Q: What chemical problem does this site on a DUF3768 domain-containing protein from an unclassified Caulobacter pose for a nanobody?

A: It mixes aromatic and aliphatic side chains with acids, bases and amides across strands, loops and a helix. A binder has to cover the greasy parts while replacing the hydrogen bonds that polar groups lose when water is displaced. Nothing here is measured in a lab: the structures are modelled, and each effect is judged from a computed assessment of the interface.

Q: The target sequence, possibly one domain of the protein, is: MALTRRVAAVAQLNDEHRAYPGPGWVLSAGVEALGAERRAAITLAVKAYDAFGVDADPIGERSFGAFEAAGCRLVWVIEYYDLNYQHGSLNPGDPRVTRRLLKVMLAEEYRPGVRR

The starting nanobody, numbered sequentially like the target, is: QVQLVESGGGSVQAGGSLRLSCAASGYTSSIYAMGWFRQAPGKEREGVAALRTGDGSTYYADSVKGRFTVSLDNAKNTVYLQMNSLKPEDTALYYCAARSNSLPVTINPNIYQYWGQGTQVTVSA

This is the structural model for those sequences.
């Protein structure tokens, strides 16, 4: 129950962040290169993303999605940082100590692990 | 949109100095921050120094504070890393990176969008 409530709090904050494109969103070099019309379509697709399920989001955190838009295969991911973006957040469920960064990238640019 | 080219790497004895350069080209008016990163063999890439172009604010890793200085020449779209009092532990492949987002100055590599090919720095005991 306490773990489920904490995950739900994180998911709600992630949904709020995804709903509001702005300085907390970062487009990859590949996405920036697509031109303004395609970037706008991709932004709308990220805002509208709802393909969360036990297979796609087993933890329920709502921090990642793979999708297609504007003729591209894409991913979005939310990362949790301290207030100065130097290190990871100590508590992603607490916006007083957390800054969220939503990254949108081409699927071929996504490298979970070592290379960025 | 943005290309970065590092230069100035080489071999030096401990206690010596080197100055790295990173020339930016392409849509450089969109660059909000630039930084230096390094990766030693068998280690993770780590942040070294960063600078925001608009306000000149800087950030340094604890391991290089007082020894390294990052600076910017806006007329040449070139960022520099002056490395003094070099130690063998500074041996690494040094990368220049840039970002177009308006986030605060940081040496967190996950924030940076554009990367150079790297220039090798080797410090002998």
């Amino acid at each position: 129950m306490a773990l489920t409530r904490r995950v739900a709090a994180v998911a709600q904050l992630n949904d709020e962040h995804r709903a509001y494109p702005g300085p907390g969103w970062v487009l990859s070099a590949g996405v920036e290169a697509l031109g303004a019309e395609r970037r706008a379509a991709i932004t709308l697709a990220v805002k509208a993303y709802d393909a969360f399920g036990v297979d796609a989001d087993p933890i329920g955190e709502r921090s990642f999605g793979a999708f297609e838009a504007a003729g591209c295969r894409l991913v979005w991911v939310i990362e949790y940082y301290d207030l100065n973006y130097q290190h990871g957040s100590l508590n992603p469920g607490d916006p007083r100590v957390t800054r969220r960064l939503l990254k949108v990238m081409l699927a071929e640019e996504y490298r979970p692990g070592v290379r960025r | 949109q943005v290309q970065l080219v590092e230069s100035g790497g080489g071999s030096v004895q401990a206690g010596g100095s080197l100055r790295l350069s990173c020339a930016a080209s392409g849509y450089t008016s969109s660059i909000y921050a630039m930084g230096w990163f390094r990766q030693a063999p068998g280690k993770e890439r780590e942040g070294v120094a960063a600078l925001r172009t608009g306000d000149g604010s800087t950030y340094y890793a604890d391991s290089v504070k007082g020894r390294f200085t990052v600076s910017l020449d806006n007329a040449k779209n070139t960022v520099y890393l002056q490395m003094n009092s070099l130690k063998p532990e500074d041996t690494a492949l040094y990368y220049c990176a840039a970002r177009s987002n308006s986030l605060p100055v940081t040496i967190n590599p996950n924030i940076y969008q554009y990367w150079g090919q790297g220039t090798q720095v080797t410090v002998s005991a």

What does the first candidate, P109V in the binder's CDR3, do?

A: Computed binding stays about level. The proline only grazes target R116, and valine finds no lasting partner. Binder N108 gains a hydrogen bond to the backbone of target Q86, without evident benefit. The starting design remains the best design so far.

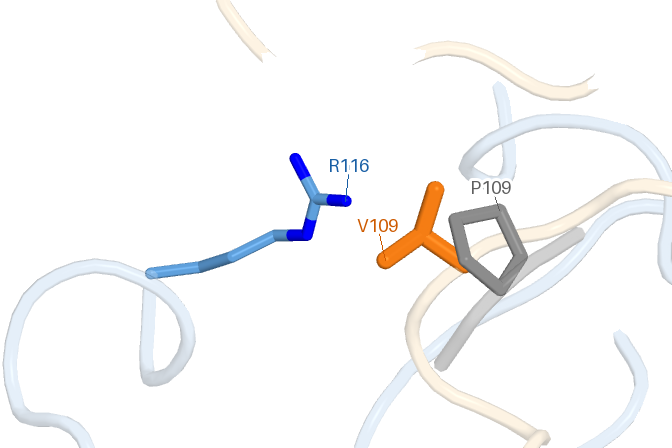
P109V beside target R116, with the old side chain gray, the new one orange and target residues blue. Only one of the repeated predictions is pictured each time, with dashes for its possible hydrogen bonds; some don't hold up in repeat predictions, and the text doesn't count them.

Q: What about V105D/N110E, both in CDR3?

A: This pair comes out behind in the prediction and is dropped. Originally, the backbone of binder V105 hydrogen-bonds to target Q86, while binder N110 bonds to target Y81 and, through backbone, to target K103. The candidate cannot be placed reliably, so its new contacts are unknown. Either added acid could be responsible.

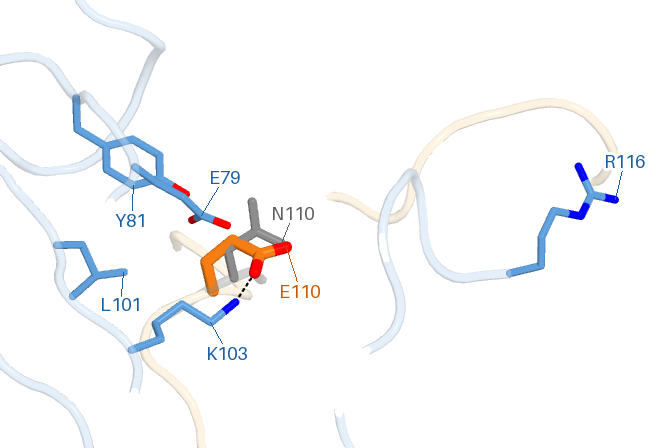
N110E with target E79, Y81, L101, K103 and R116.

Q: And N108F, in the same loop?

A: Computed binding goes down sharply, and the asparagine stays. Binder N108 rests against target Y81. A phenyl ring might seem a natural neighbor for tyrosine, but the model finds no convincing arrangement, perhaps because the ring is too bulky or lacks the amide's polar groups.

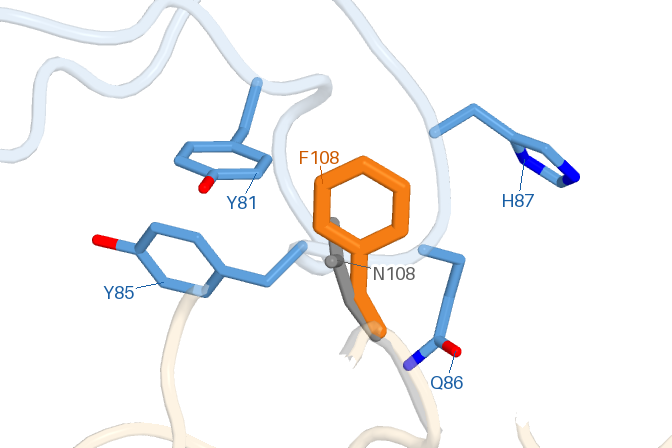
N108F with target Y81, Y85, Q86 and H87.

Q: How does P104T/Y114D, also in CDR3, fare?

A: It falls far behind in the prediction and is discarded. Binder P104 lies against target Y85, and binder Y114 touches target A29 and hydrogen-bonds to target E32. No dependable complex emerges. Threonine may loosen the loop, and aspartate may repel E32, but these effects cannot be separated.

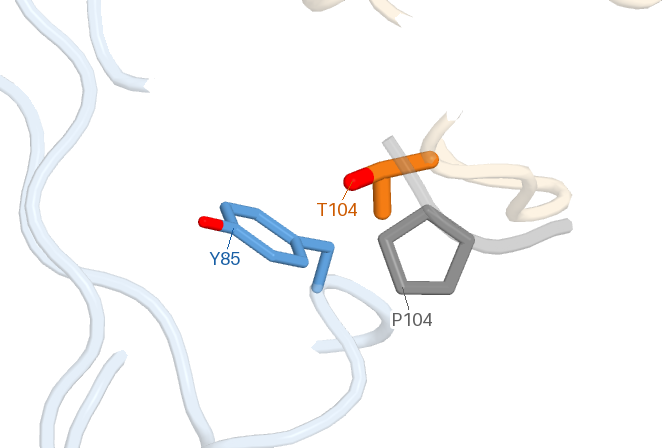
P104T near target Y85, with the variant laid onto the earlier design's pose.

Q: What happens with Y59D/Y114W, in CDR2 and CDR3?

A: Computed binding goes down a long way, so neither mutation is kept. Binder Y59 leans on target Q86, and aspartate would offer much less surface there. Tryptophan keeps position 114 aromatic but lacks tyrosine's hydroxyl, a likely partner for target E32. These are only possible causes, since the mutations come together and the candidate's placement is uncertain.

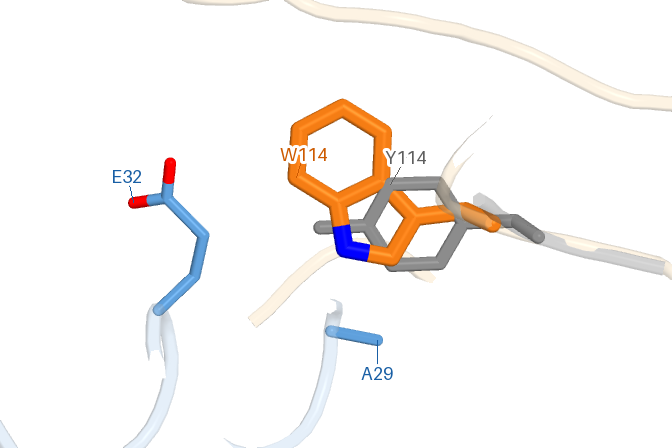
Y114W with target A29 and E32.

Q: What about A33G, in the binder's CDR1?

A: It comes out ahead in the prediction and becomes the best design so far. Neither alanine nor glycine makes a lasting target contact here, and binder Q113 even loses its contact with target V26. The contacts do not explain the gain. Removing a methyl group might let neighboring loops settle differently.

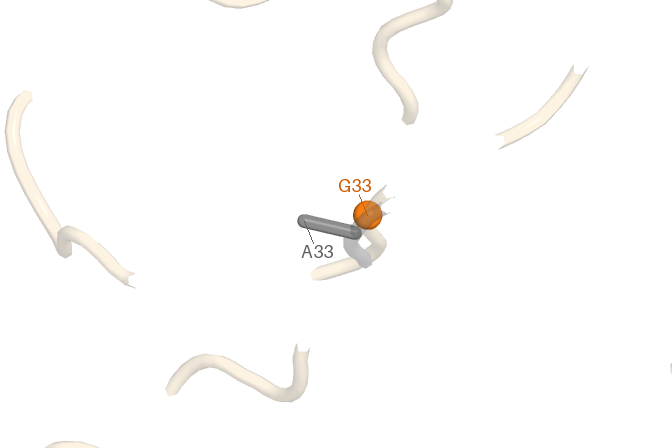
A33G in the binder, with no target residue close enough to be drawn.

Q: With G33 in place, what does T106Y in CDR3 do?

A: Computed binding goes down steeply, and the threonine is retained. Binder T106 nestles against target Y85 and hydrogen-bonds to both that residue's backbone and target Q86. With tyrosine, the binding geometry is unresolved. Its hydroxyl sits much farther from the main chain, so it probably cannot replace threonine's at such close quarters.

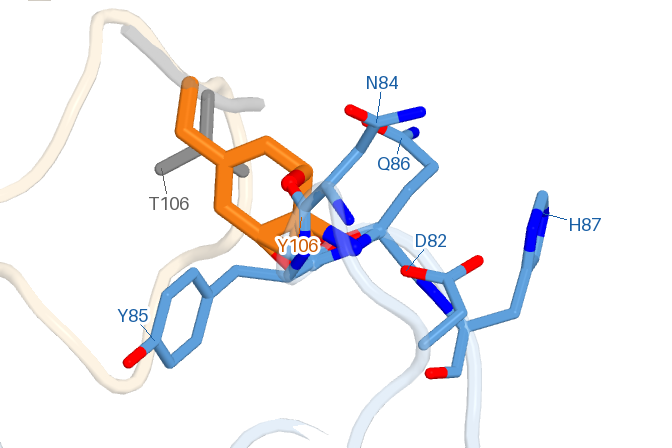
T106Y with target D82, N84, Y85, Q86 and H87.

Q: And N110E by itself?

A: The prediction is about even, so the best design so far stands. In that design, binder N110 has a backbone hydrogen bond to target K103. Glutamate forms salt bridges with target K103 and R115 and touches target Y81, but also sits near the negative charge of target E79. Meanwhile, binder L103 loses contact with target L101, and binder T106 fits less closely against target Y85. Gains and costs may cancel. This also casts suspicion on V105D in the earlier pair, though the background differs.

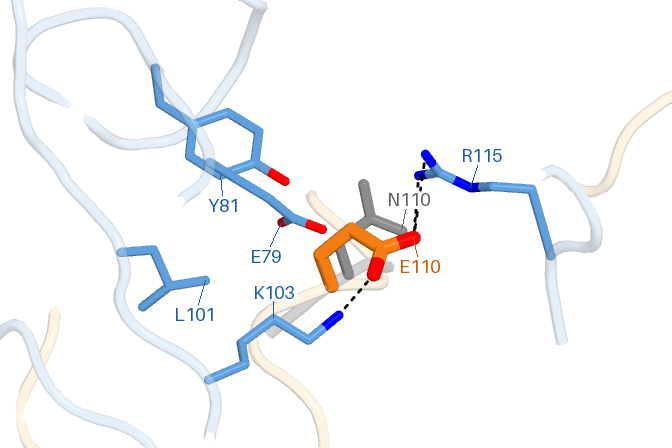
N110E with target E79, Y81, L101, K103 and R115.

Q: How about I107T, in CDR3?

A: Computed binding goes up, and T107 is carried forward. Isoleucine holds target Q86 only through a backbone hydrogen bond. Threonine keeps that and adds a side-chain bond, plausibly because its hydroxyl suits glutamine's amide.

Nearby, binder N108 gains contact with target Y85 and a bond to its backbone, and binder N110 bonds to target Y81. Binder V105 loses its bond to Q86, while binder L103 and T106 lose their snug fits against target L101 and Y85, respectively. The gain may therefore reflect the whole loop's adjustment.

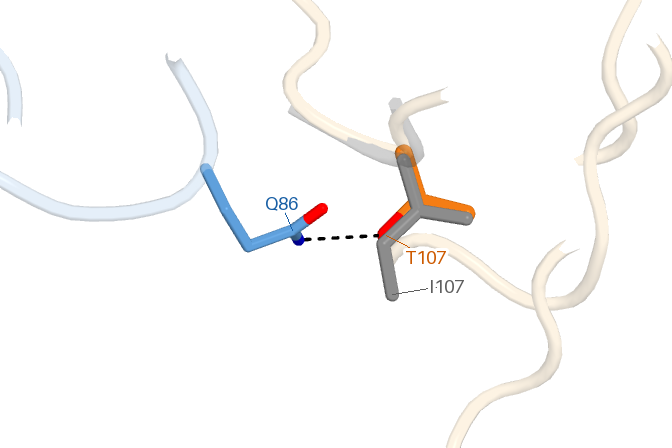
I107T beside target Q86.

Q: What does N110E do on this new background?

A: Computed binding is essentially unchanged, and the mutation is set aside. Binder N110 here hydrogen-bonds to target Y81 and touches target R115. Glutamate rests against Y81 and forms a salt bridge with target K103, while binder I111 gains contact with target L101. The lost hydrogen bond and the nearby target E79 may offset the attraction.

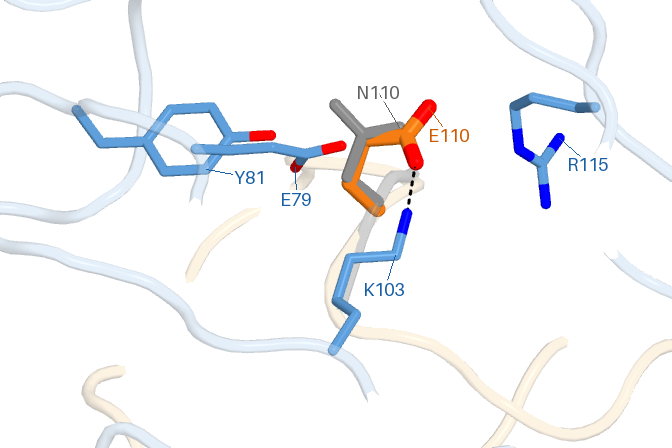
N110E with target E79, Y81, K103 and R115.

Q: What about N108G?

A: It lands far behind in the prediction and is not adopted. Binder N108 now touches target Y81 and Y85 and hydrogen-bonds to the Y85 backbone. Glycine removes the side chain and adds flexibility, and the model settles on no trustworthy complex. Since phenylalanine also fares poorly, the position seems to need asparagine's particular size and polarity.

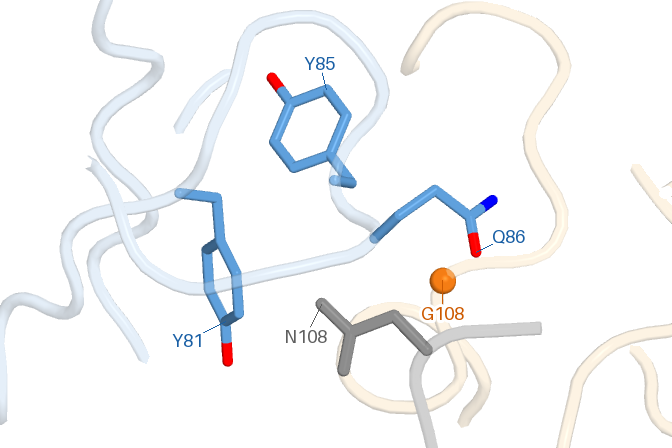
N108G with target Y81, Y85 and Q86.

Q: And the CDR3 pair N110E/I111V?

A: Together they come out ahead in the prediction, giving a new best design so far. Binder E110 trades asparagine's contacts with target Y81 and R115 for the salt bridge to target K103, still near target E79. Binder I111 only brushes target V26 and L101, whereas the shorter valine sits firmly against L101. Binder N108 loses its close fit against target Y85.

N110E alone is neutral on this background, which suggests that valine matters. Without I111V alone, it is unclear whether valine needs the glutamate.

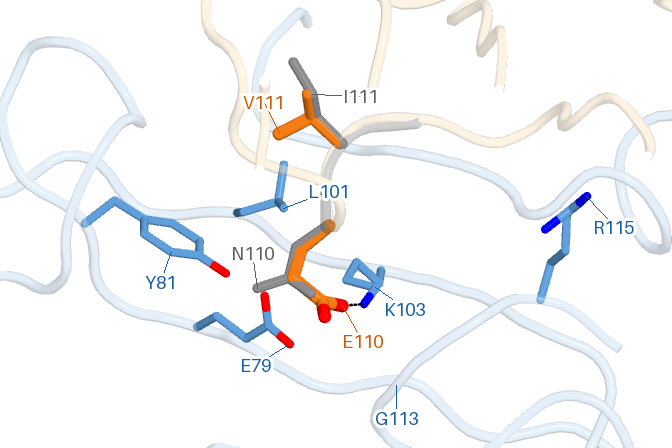
N110E/I111V with target E79, Y81, L101, K103, G113 and R115.

Q: What does S100T, near the start of CDR3, do?

A: Computed binding goes up, and the mutation is kept. Binder S100 hydrogen-bonds to target E32. Threonine preserves that bond and also presses against E32, as binder Y114 now does too. The extra methyl group probably fills space beside the glutamate while the hydroxyl keeps its partner.

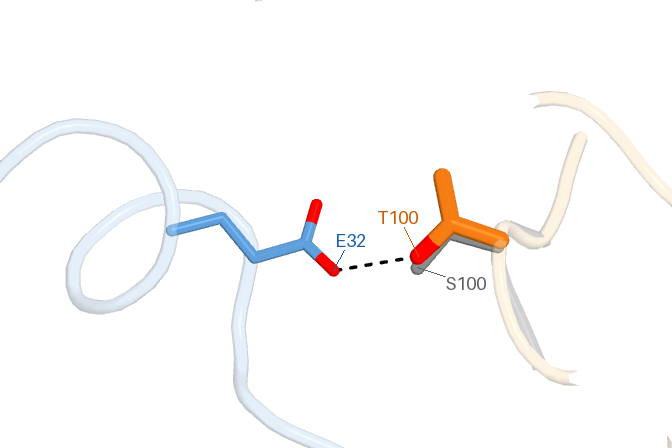
S100T beside target E32.

Q: How does N108F fare in these changed surroundings?

A: The candidate trails far behind in the prediction, so N108 stays. The asparagine touches target Y81 and bonds to the backbone of target Y85. Phenylalanine's side chain cannot form that bond and again yields no credible placement, consistent with a need for a compact polar residue.

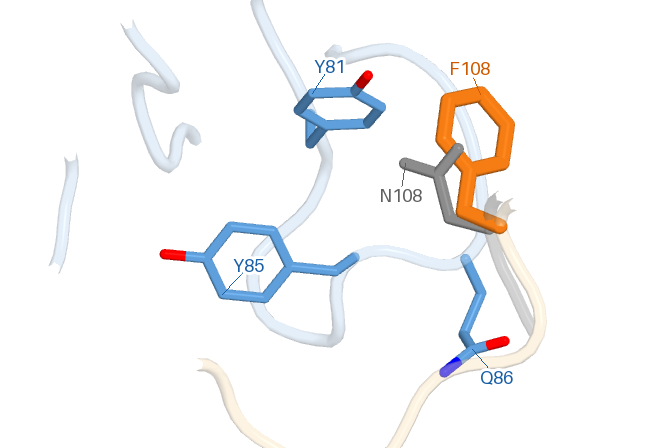
N108F with target Y81, Y85 and Q86.

Q: What about T106N/T107V?

A: Computed binding goes down heavily, and both threonines remain. Binder T106 hydrogen-bonds to the target Y85 backbone and to Q86, whereas asparagine merely skims target N84, Y85 and Q86. Valine at binder position 107 keeps the backbone bond to Q86 but loses the side-chain one. Binder E110 and Y114 also lose close contact with target Y81 and E32, respectively. The missing hydroxyls are a plausible cause, though neither mutation can be blamed alone.

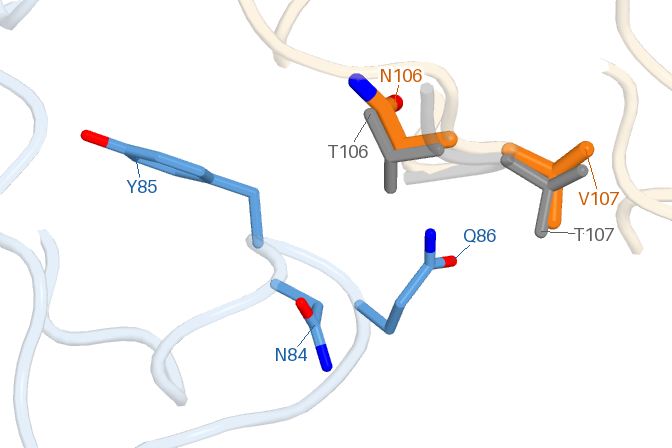
T106N/T107V with target N84, Y85 and Q86.

Q: Which design is best overall?

A: The one carrying A33G/S100T/I107T/N110E/I111V comes out far ahead of the start in the prediction, with a confidently modelled interface. Its sequence is: QVQLVESGGGSVQAGGSLRLSCAASGYTSSIYGMGWFRQAPGKEREGVAALRTGDGSTYYADSVKGRFTVSLDNAKNTVYLQMNSLKPEDTALYYCAARTNSLPVTTNPEVYQYWGQGTQVTVSA

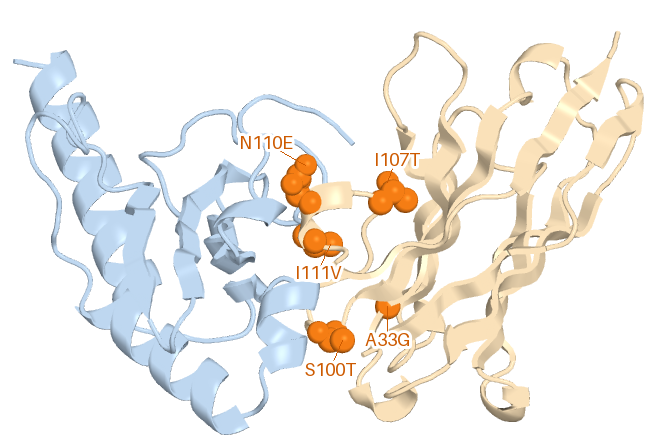
The whole final complex, with the target pale blue, the binder pale orange and side chains that differ from the start as orange spheres.

Q: What does this target want from a binder?

A: The predictions favor a CDR3 with compact polar side chains facing target Y85 and Q86: threonines at binder positions 106 and 107, and asparagine at 108. At target E32, they favor binder T100, with binder Q113 and Y114 also hydrogen-bonding there.

Nonpolar contact surrounds these bonds, with binder L103 and P104 against target Y85, binder Y59 against target Q86, and binder V111 against target L101. Binder E110 pairs with target K103 but comes out ahead only alongside V111. Glycine is favored at binder position 33 for reasons the contacts leave open.

The predictions argue against tyrosine at binder position 106 and phenylalanine or glycine at 108. Replacing binder Y59, P104, V105 or Y114 also looks risky, though that evidence comes only from paired mutations.